# Side-chain preferences at a nanobody interface with a DUF4304 protein

The starting design was a 119-residue nanobody set against a DUF4304 domain-containing protein from the Bacteroidota/Chlorobiota group. All structures and outcomes described here were model predictions rather than experimental findings.

Target: MKWSKLKKTIEDKFADCLKDRVHIYTTRYTTGSYFMVRSWITIDKEEIANFSTPENSSKYGWNTPDIDKRIEPEERTEGQAVEKGEFSGYDFTDACFEYLNLNIDAALESENPIIRSFAMLDRRLGKRRLKLLRDQDSSDLHPLVFRMLNFRLQCEKIN

Starting design: EVQLVESGGGLVQPGGSLRLSCAASGFEEKFPRMSWVRQAPGKGLEWIGRINDDGSPSYNPSLQSLVTISRDNSKNTLYLQMNSLRAEDTATYYCARPGFDDDDFEYYWGQGTTVTVSS

Structure prediction before any mutation:
Amino acid sequence: MKWSKLKKTIEDKFADCLKDRVHIYTTRYTTGSYFMVRSWITIDKEEIANFSTPENSSKYGWNTPDIDKRIEPEERTEGQAVEKGEFSGYDFTDACFEYLNLNIDAALESENPIIRSFAMLDRRLGKRRLKLLRDQDSSDLHPLVFRMLNFRLQCEKIN
Amino acid sequence: EVQLVESGGGLVQPGGSLRLSCAASGFEEKFPRMSWVRQAPGKGLEWIGRINDDGSPSYNPSLQSLVTISRDNSKNTLYLQMNSLRAEDTATYYCARPGFDDDDFEYYWGQGTTVTVSS
């Protein structure tokens, strides 16, 4: 499945009020005999999450000295919802592929915060369930999930 | 050039076990993460699990007690061990992996291998 199809299929699952406001991206950077994958999310053209942690490629015989040369923090917007070093670019694209094949209940219950974040934006998640999620204790939510839930609540004009 | 080939499918009785194999070739990356997915007749794809880049597995929680994913690095082969098989495990099983064709991301998968669980 090519990225253009995967991206369109994922973004088409998002609620109508989010139309053209949330975009997902992935690319690679080639360095020497290896490459690094970067994925990211924009909201209203502002990058809010960056998935560029290097894969553990030294275990597989790749040259490791250059793998620490990832996208520098200054390329990220202030207030990004994902901690530096938390996820790789492939963590994001795997989450996209898995989410594509989940019903909404499975997506909401996923242990993967990237998948749960997509579930917050998903059109199959209606206003009744959004109000239930709004009323739950959010102190245990992953920051990315919390960011996406709040964005969705604002878009739907809930609270 | 790039190729994923699943094998080891067939007819098995309920309660039986089966090991599926996925041979990968032609990819730029030596040992990327690789996944198993399945599709029952008339149904959507279901993610089973993956082998991560560090060789550790991750599983669909609903299947975790029934399956084991492993990889043989010397053969560039991914395995799926399935135990206590039931009729609902009847499906076509695919291995899949991420990759890039130049700068274009793609999720690759093979032709699949069919498992039929029937008494």

Numbering runs sequentially along each chain, without an antibody scheme, and residues are the binder's unless assigned to the target. CDR3 lay across the target's N-terminus, strand residues T26 to R28, and helical residues Y90 to F97. R33 in CDR1 and R50 in CDR2 met acidic side chains, while framework V37 and W109 rested on target F97. Each round altered the parent sequence, meaning the best design up to that point.

## Round 1

The swaps were R to S at position 33, N to I at 52, D to G at 54 and F to R at 100. R33 had formed salt bridges with target E55, D91 and D94, and F100 had lain against target T27, R28, V37 and Y90. D54 had grazed target K59, and N52 lacked a consistent partner.

The variant was expected to be a much weaker binder and could not be placed reliably. Arginine at 100 may have been repelled by target R28.

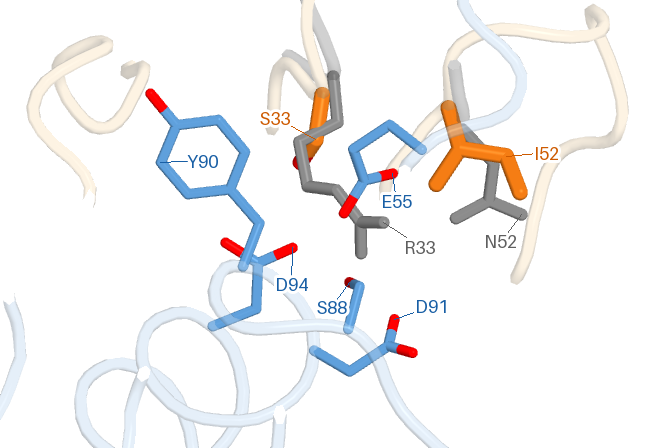
R to S at position 33 and N to I at 52, overlaid on the parent's pose, with old side chains gray, new ones orange and target E55, Y90, D91 and D94 blue. Each close-up shows one of several predicted models, with close polar atoms joined by dashes; the text follows the consensus of the predictions, so the two can differ.

## Round 2

R to S at position 33 was paired with F to L at 105. R33 had engaged the target's acidic cluster. F105 had touched target W3, T26, Y90 and T93, sharing a backbone hydrogen bond with W3.

A weaker binder was expected, and its pose was uncertain. Losing salt bridges and an aromatic ring without compensation may have loosened the interface.

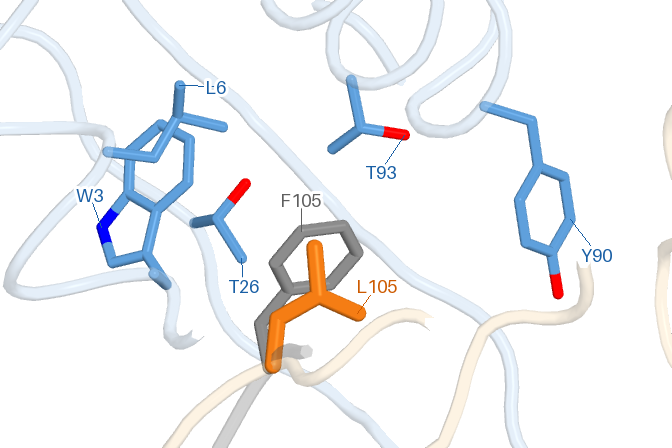
F to L at position 105, beside target W3, T26, Y90 and T93.

## Round 3

This round combined E to D at position 29, D to I at 103, F to L at 105 and Y to M at 107. E29 had contacted target W62 and Y90, D103 had paired with target R28, and F105 had adjoined target W3. Y107 had hydrogen-bonded to target M1 and D94 and leaned on target F97.

The result was expected to be a far weaker binder. No dependable pose emerged, perhaps because isoleucine cannot form a salt bridge and methionine lacks tyrosine's hydroxyl.

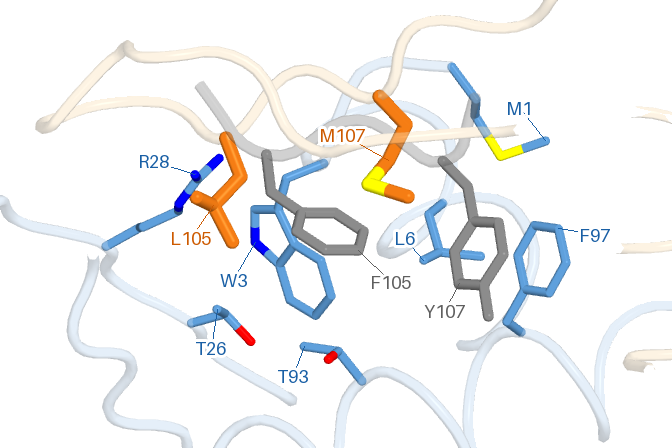
F to L at position 105 and Y to M at 107, near target M1, W3 and F97.

## Round 4

R to G at position 50 came with G to T at 55. R50 had formed a salt bridge with target E98, whereas G55 had no regular contact.

The pair was expected to yield a much weaker binder, with no clear placement. Loss of the charge pair was a plausible cause.

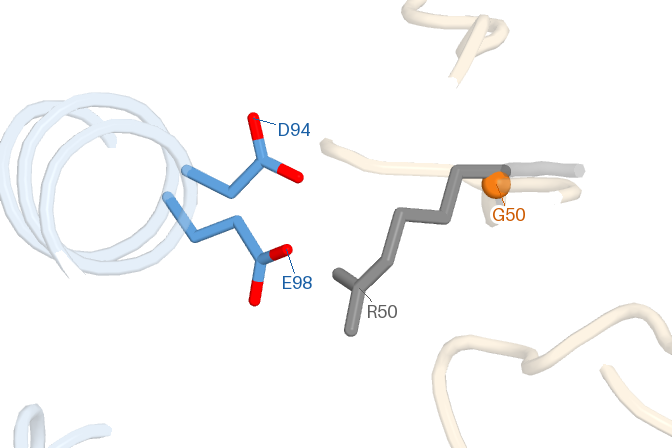
R to G at position 50, overlaid on the parent's pose beside target D94 and E98.

## Round 5

The swaps were R to D at position 33, facing the target's acidic cluster, and D to E at 102, whose backbone had hydrogen-bonded to target R28.

A far weaker binder was expected, and the complex was poorly defined. Aspartate at 33 probably introduced repulsion from target E55, D91 and D94.

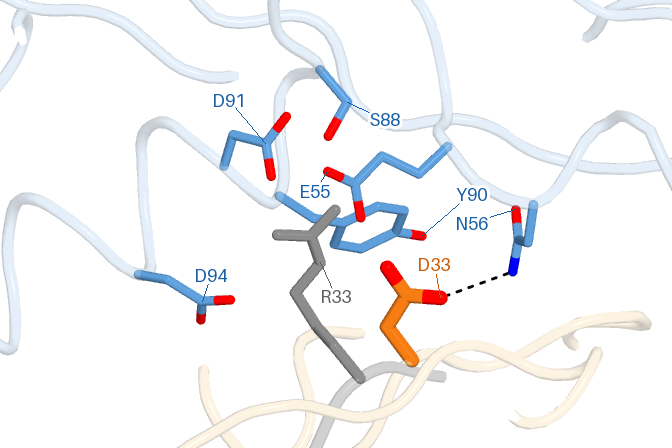
R to D at position 33, among target E55, D91 and D94.

## Round 6

This round joined R to S at position 33, F to W at 100, D to S at 101 and F to L at 105. R33 had held its salt bridges, both phenylalanines had touched target Y90, and D101 had no lasting contact.

The variant was expected to be a stronger binder and became the parent sequence. S33 hydrogen-bonded to target D94. W100 kept the earlier packing and added a hydrogen bond to target Y90, while L105 retained target W3, T26 and T93. Elsewhere, Y107 gained packing against target L6 and hydrogen bonds to the backbone of target T93 and D94, and L45 left target N101.

Because the swaps at 33 and 105 had fared worse by themselves, the difference lay with W100, S101 or both. Tryptophan's larger ring and NH donor offered a likely explanation, although removing the charge at 101 may also have helped.

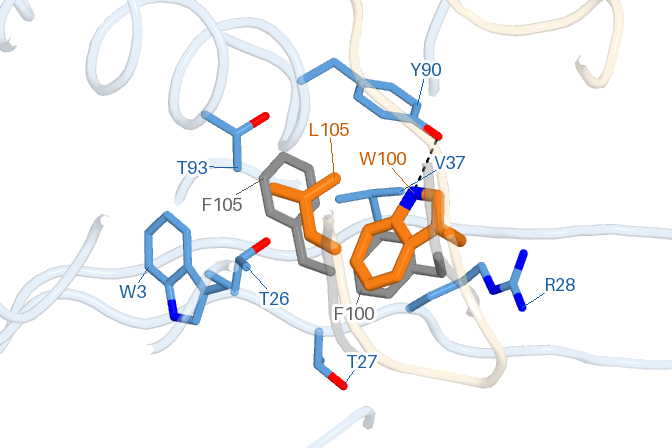
F to L at position 105 and F to W at 100, against target W3, R28, V37 and Y90.

## Round 7

P to A at position 32 and D to S at 53, both then without steady partners, accompanied W to F at 100 and L to F at 105. W100 had spanned target T27, R28, V37 and Y90, and L105 had met target W3, T26 and T93.

This combination was expected to be a much weaker binder. S53 hydrogen-bonded to target E55, A32 stayed free and F105 preserved leucine's contacts. However, F100 lost target T27 and Y90, and R50 no longer packed against target E98. These losses suggested that tryptophan helped seat the loop.

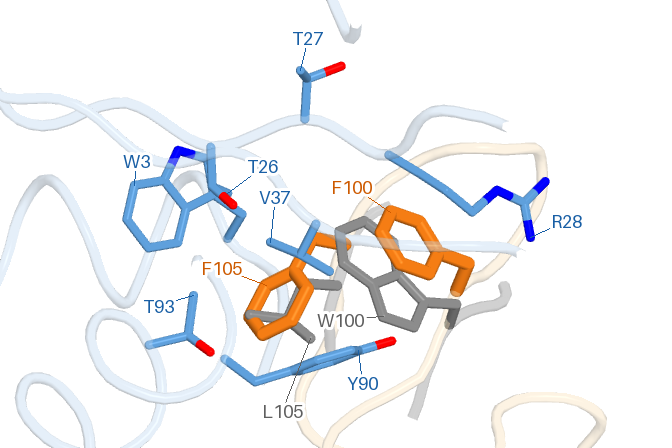
L to F at position 105 and W to F at 100, with target W3, T27, R28 and Y90.

## Round 8

CDR1 received S to M at position 33 and S to T at 35. S33 had hydrogen-bonded to target D94, and S35 had brushed target F97.

The expectation was a far weaker binder, without a trustworthy pose. Bulkier side chains may have crowded the target helix, and methionine lacked serine's hydroxyl.

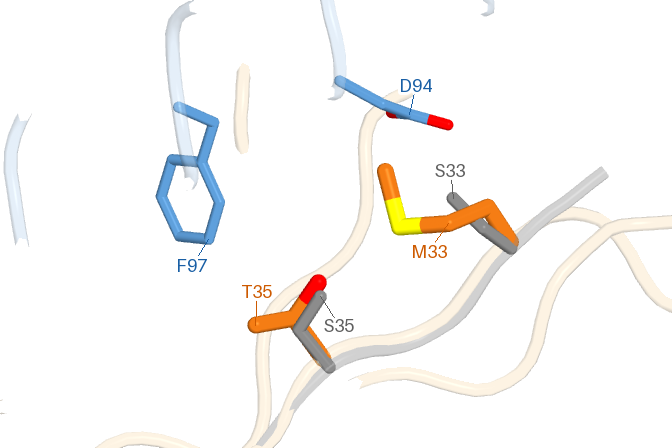
S to M at position 33 and S to T at 35, overlaid on the parent's pose near target D94 and F97.

## Round 9

D to Q at position 54, which had no settled contact, was combined with Y to N at 107. Y107 had reached target M1, L6, T93, D94 and F97.

A much weaker binder was expected, its orientation unresolved. Asparagine was probably too short and polar to replace the ring between target L6 and F97.

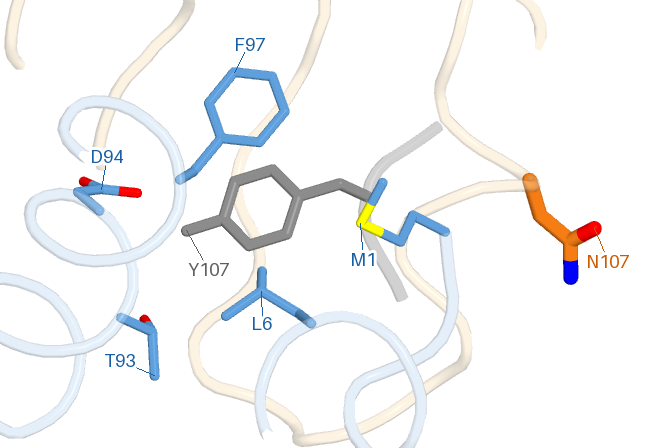
Y to N at position 107, overlaid on the parent's pose beside target L6, D94 and F97.

## Round 10

The swaps were F to V at position 31, L to K at 105, E to H at 106 and Y to V at 107. F31 had touched target Y90, and the other three had lined the target's N-terminus, with E106 forming a salt bridge to target K2.

Together they were expected to produce a far weaker binder, and no convincing complex formed. Reduced aromatic packing and a positive charge near target K2 could both have contributed.

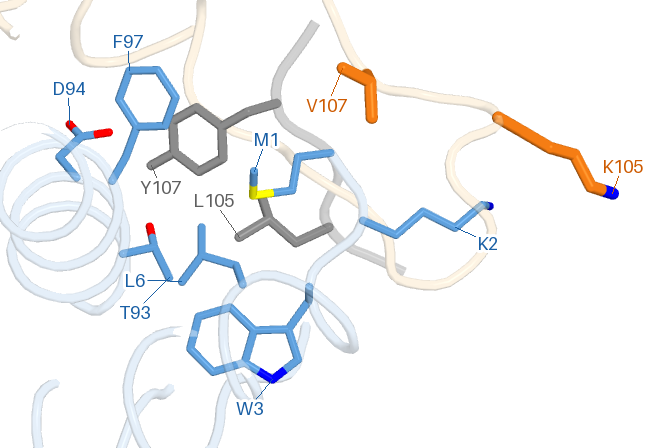
Y to V at position 107 and L to K at 105, overlaid on the parent's pose near target K2, W3 and F97.

## Round 11

D to S at position 53 was paired with D to G at 102. D53 had no persistent partner, and D102 had bonded to target R28 through its backbone.

This design was expected to be a much stronger binder and became the parent sequence. S53 only skimmed target G61 and W62, and G102 kept the backbone bond, so the contacts did not explain the gain. Less negative charge near an acidic surface, or glycine's freedom to bend CDR3, may have mattered.

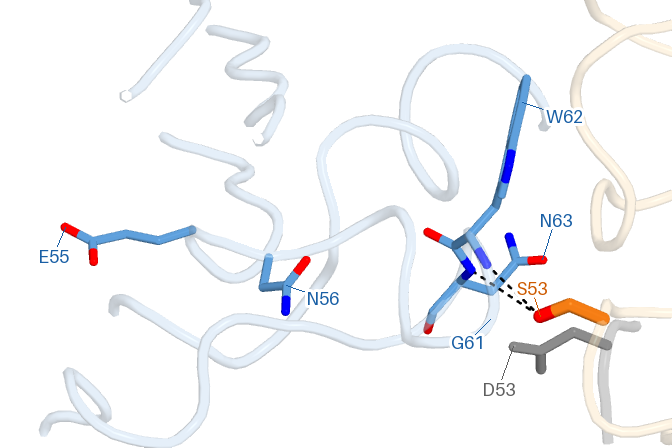
D to S at position 53, near target E55, G61 and W62.

## Round 12

R to Y at position 50 accompanied W to V at 100. R50 had lain against target D94 and paired with target E98, while W100 had covered target R28, V37 and Y90.

The variant was expected to be a far weaker binder and lacked a reliable pose. Presumably tyrosine could not replace the charge, nor valine the broad ring.

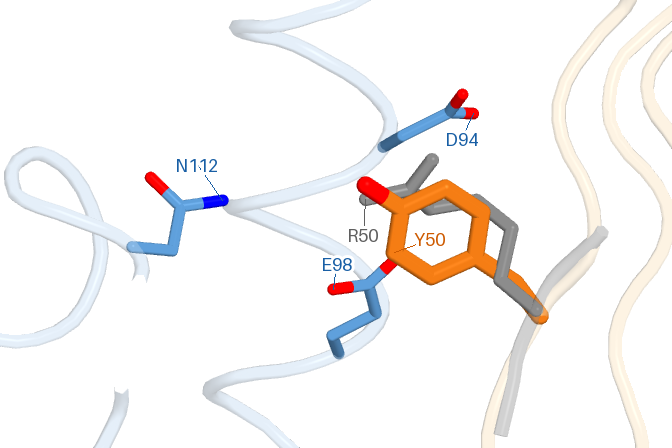
R to Y at position 50, overlaid on the parent's pose beside target D94, E98 and N112.

## Round 13

Two prolines were exchanged, P to F at position 32 and P to R at 98. P32 had rested on target W62, and P98 had just reached target D94.

A much weaker binder was expected. The nanobody adopted a different pose, with F32 against target Y34, M36 and Y90, and R98 touching target F97 and forming a salt bridge with target D94. The larger residues apparently made these contacts at the expense of the earlier fit.

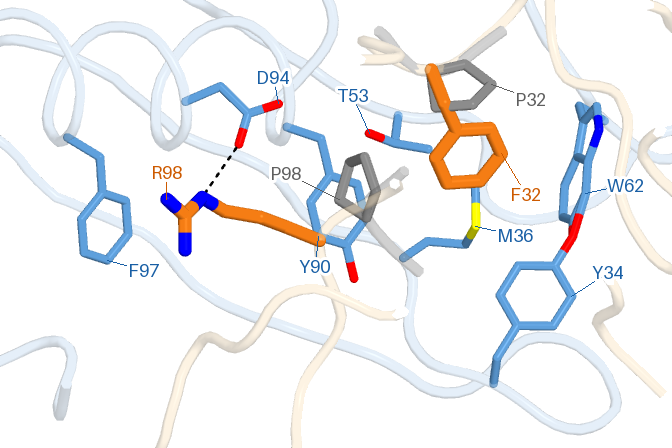
P to F at position 32 and P to R at 98, with the parent overlaid on the new pose near target Y34, M36, D94 and F97.

## Round 14

R to A at position 50 came with Y to H at 107. R50 had paired with target E98, and Y107 had combined packing on target L6 and F97 with hydrogen bonds to target T93 and D94.

The pair was expected to give a far weaker binder, of uncertain placement. Alanine removed the charge, and histidine probably lacked tyrosine's reach.

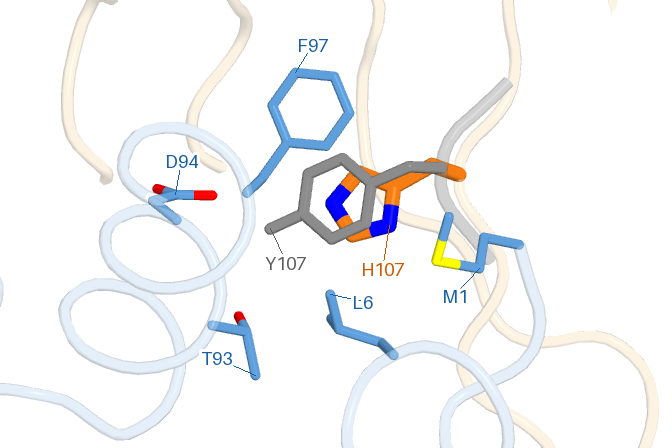
Y to H at position 107, beside target L6, T93, D94 and F97.

## Round 15

This round made E to F at position 29, P to L at 98, D to N at 103 and E to D at 106. E29 by now had no stable contact, P98 had bordered target D94, D103 had paired with target R28, and E106 had touched target K2.

Expected to be a much weaker binder, the variant had no well-defined pose. Neutralizing D103 or enlarging position 98 may have been responsible.

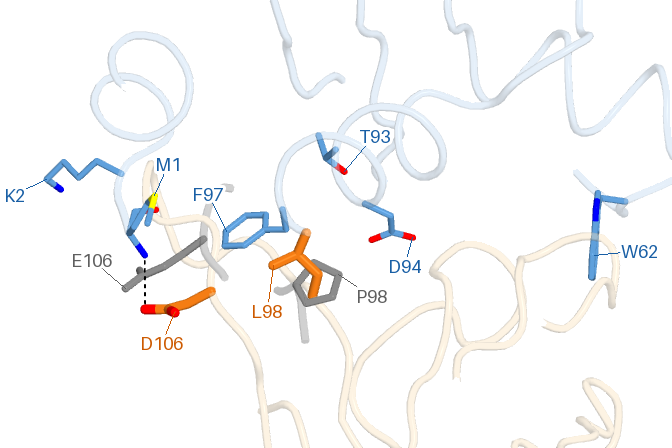
P to L at position 98 and E to D at 106, near target K2, D94 and F97.

## Round 16

The swaps were S to H at position 33, A to I at 96, P to W at 98 and L to V at 105. S33 and P98 had faced target D94, A96 had touched target F97, and L105 had met target W3 and T93.

A far weaker binder was expected, with no secure placement. Three enlarged side chains plausibly left too little room for the target helix.

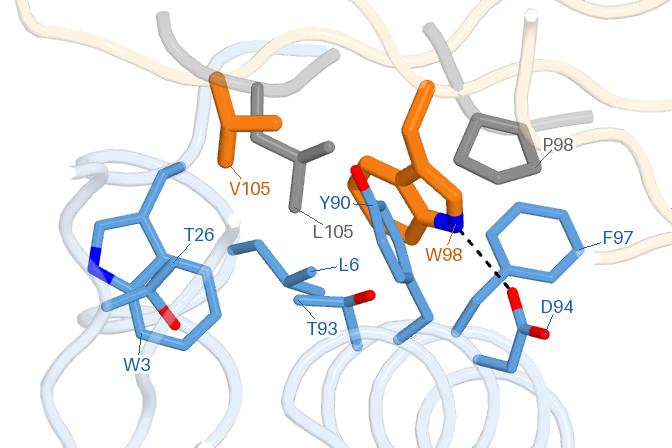
L to V at position 105 and P to W at 98, with target W3, T93, D94 and F97.

## Round 17

D to S at position 103 was joined by Y to N at 107. D103 had formed the salt bridge to target R28, and Y107 had linked the target's N-terminus to its helical face.

The design was expected to be a much weaker binder, and its pose was doubtful. CDR3 had probably lost both a charge pair and an aromatic anchor.

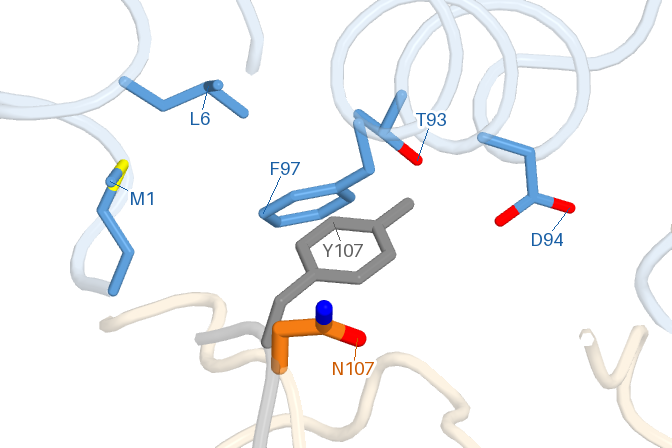
Y to N at position 107, among target M1, L6, T93, D94 and F97.

## The resulting design and the target's preferences

The best design came from round 11 and was expected to be a much stronger binder than the start. It carried S33, W100, S101 and L105 from round 6, together with S53 and G102.

Final design: EVQLVESGGGLVQPGGSLRLSCAASGFEEKFPSMSWVRQAPGKGLEWIGRINSDGSPSYNPSLQSLVTISRDNSKNTLYLQMNSLRAEDTATYYCARPGWSGDDLEYYWGQGTTVTVSS

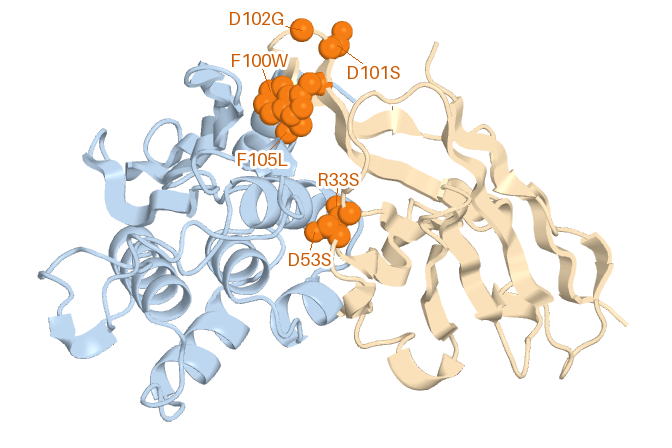
The whole final complex, with the target pale blue, the binder pale orange and side chains differing from the start as orange spheres.

Its confidently modelled interface centred on CDR3, although swaps always came in groups, so individual preferences remained inferences. The predictions favored tryptophan at 100, against target R28, V37 and Y90, and tyrosine at 107, against target L6, T93, D94 and F97. Both combined a broad ring with a hydrogen-bond donor. Leucine served at 105, beside target W3, when W100 and S101 were present. Framework V37, W47 and W109 extended the packing over target F97 to L102.

The predictions also favored charges with direct partners, notably R50 with target E98 and D103 with target R28, but small neutral residues at 53, 101 and 102. They disfavored shrinking 100 or 107, removing either salt bridge, placing an acid at 33, and adding bulk at 35, 96 or 98, where the binder lay close to target D94 and F97.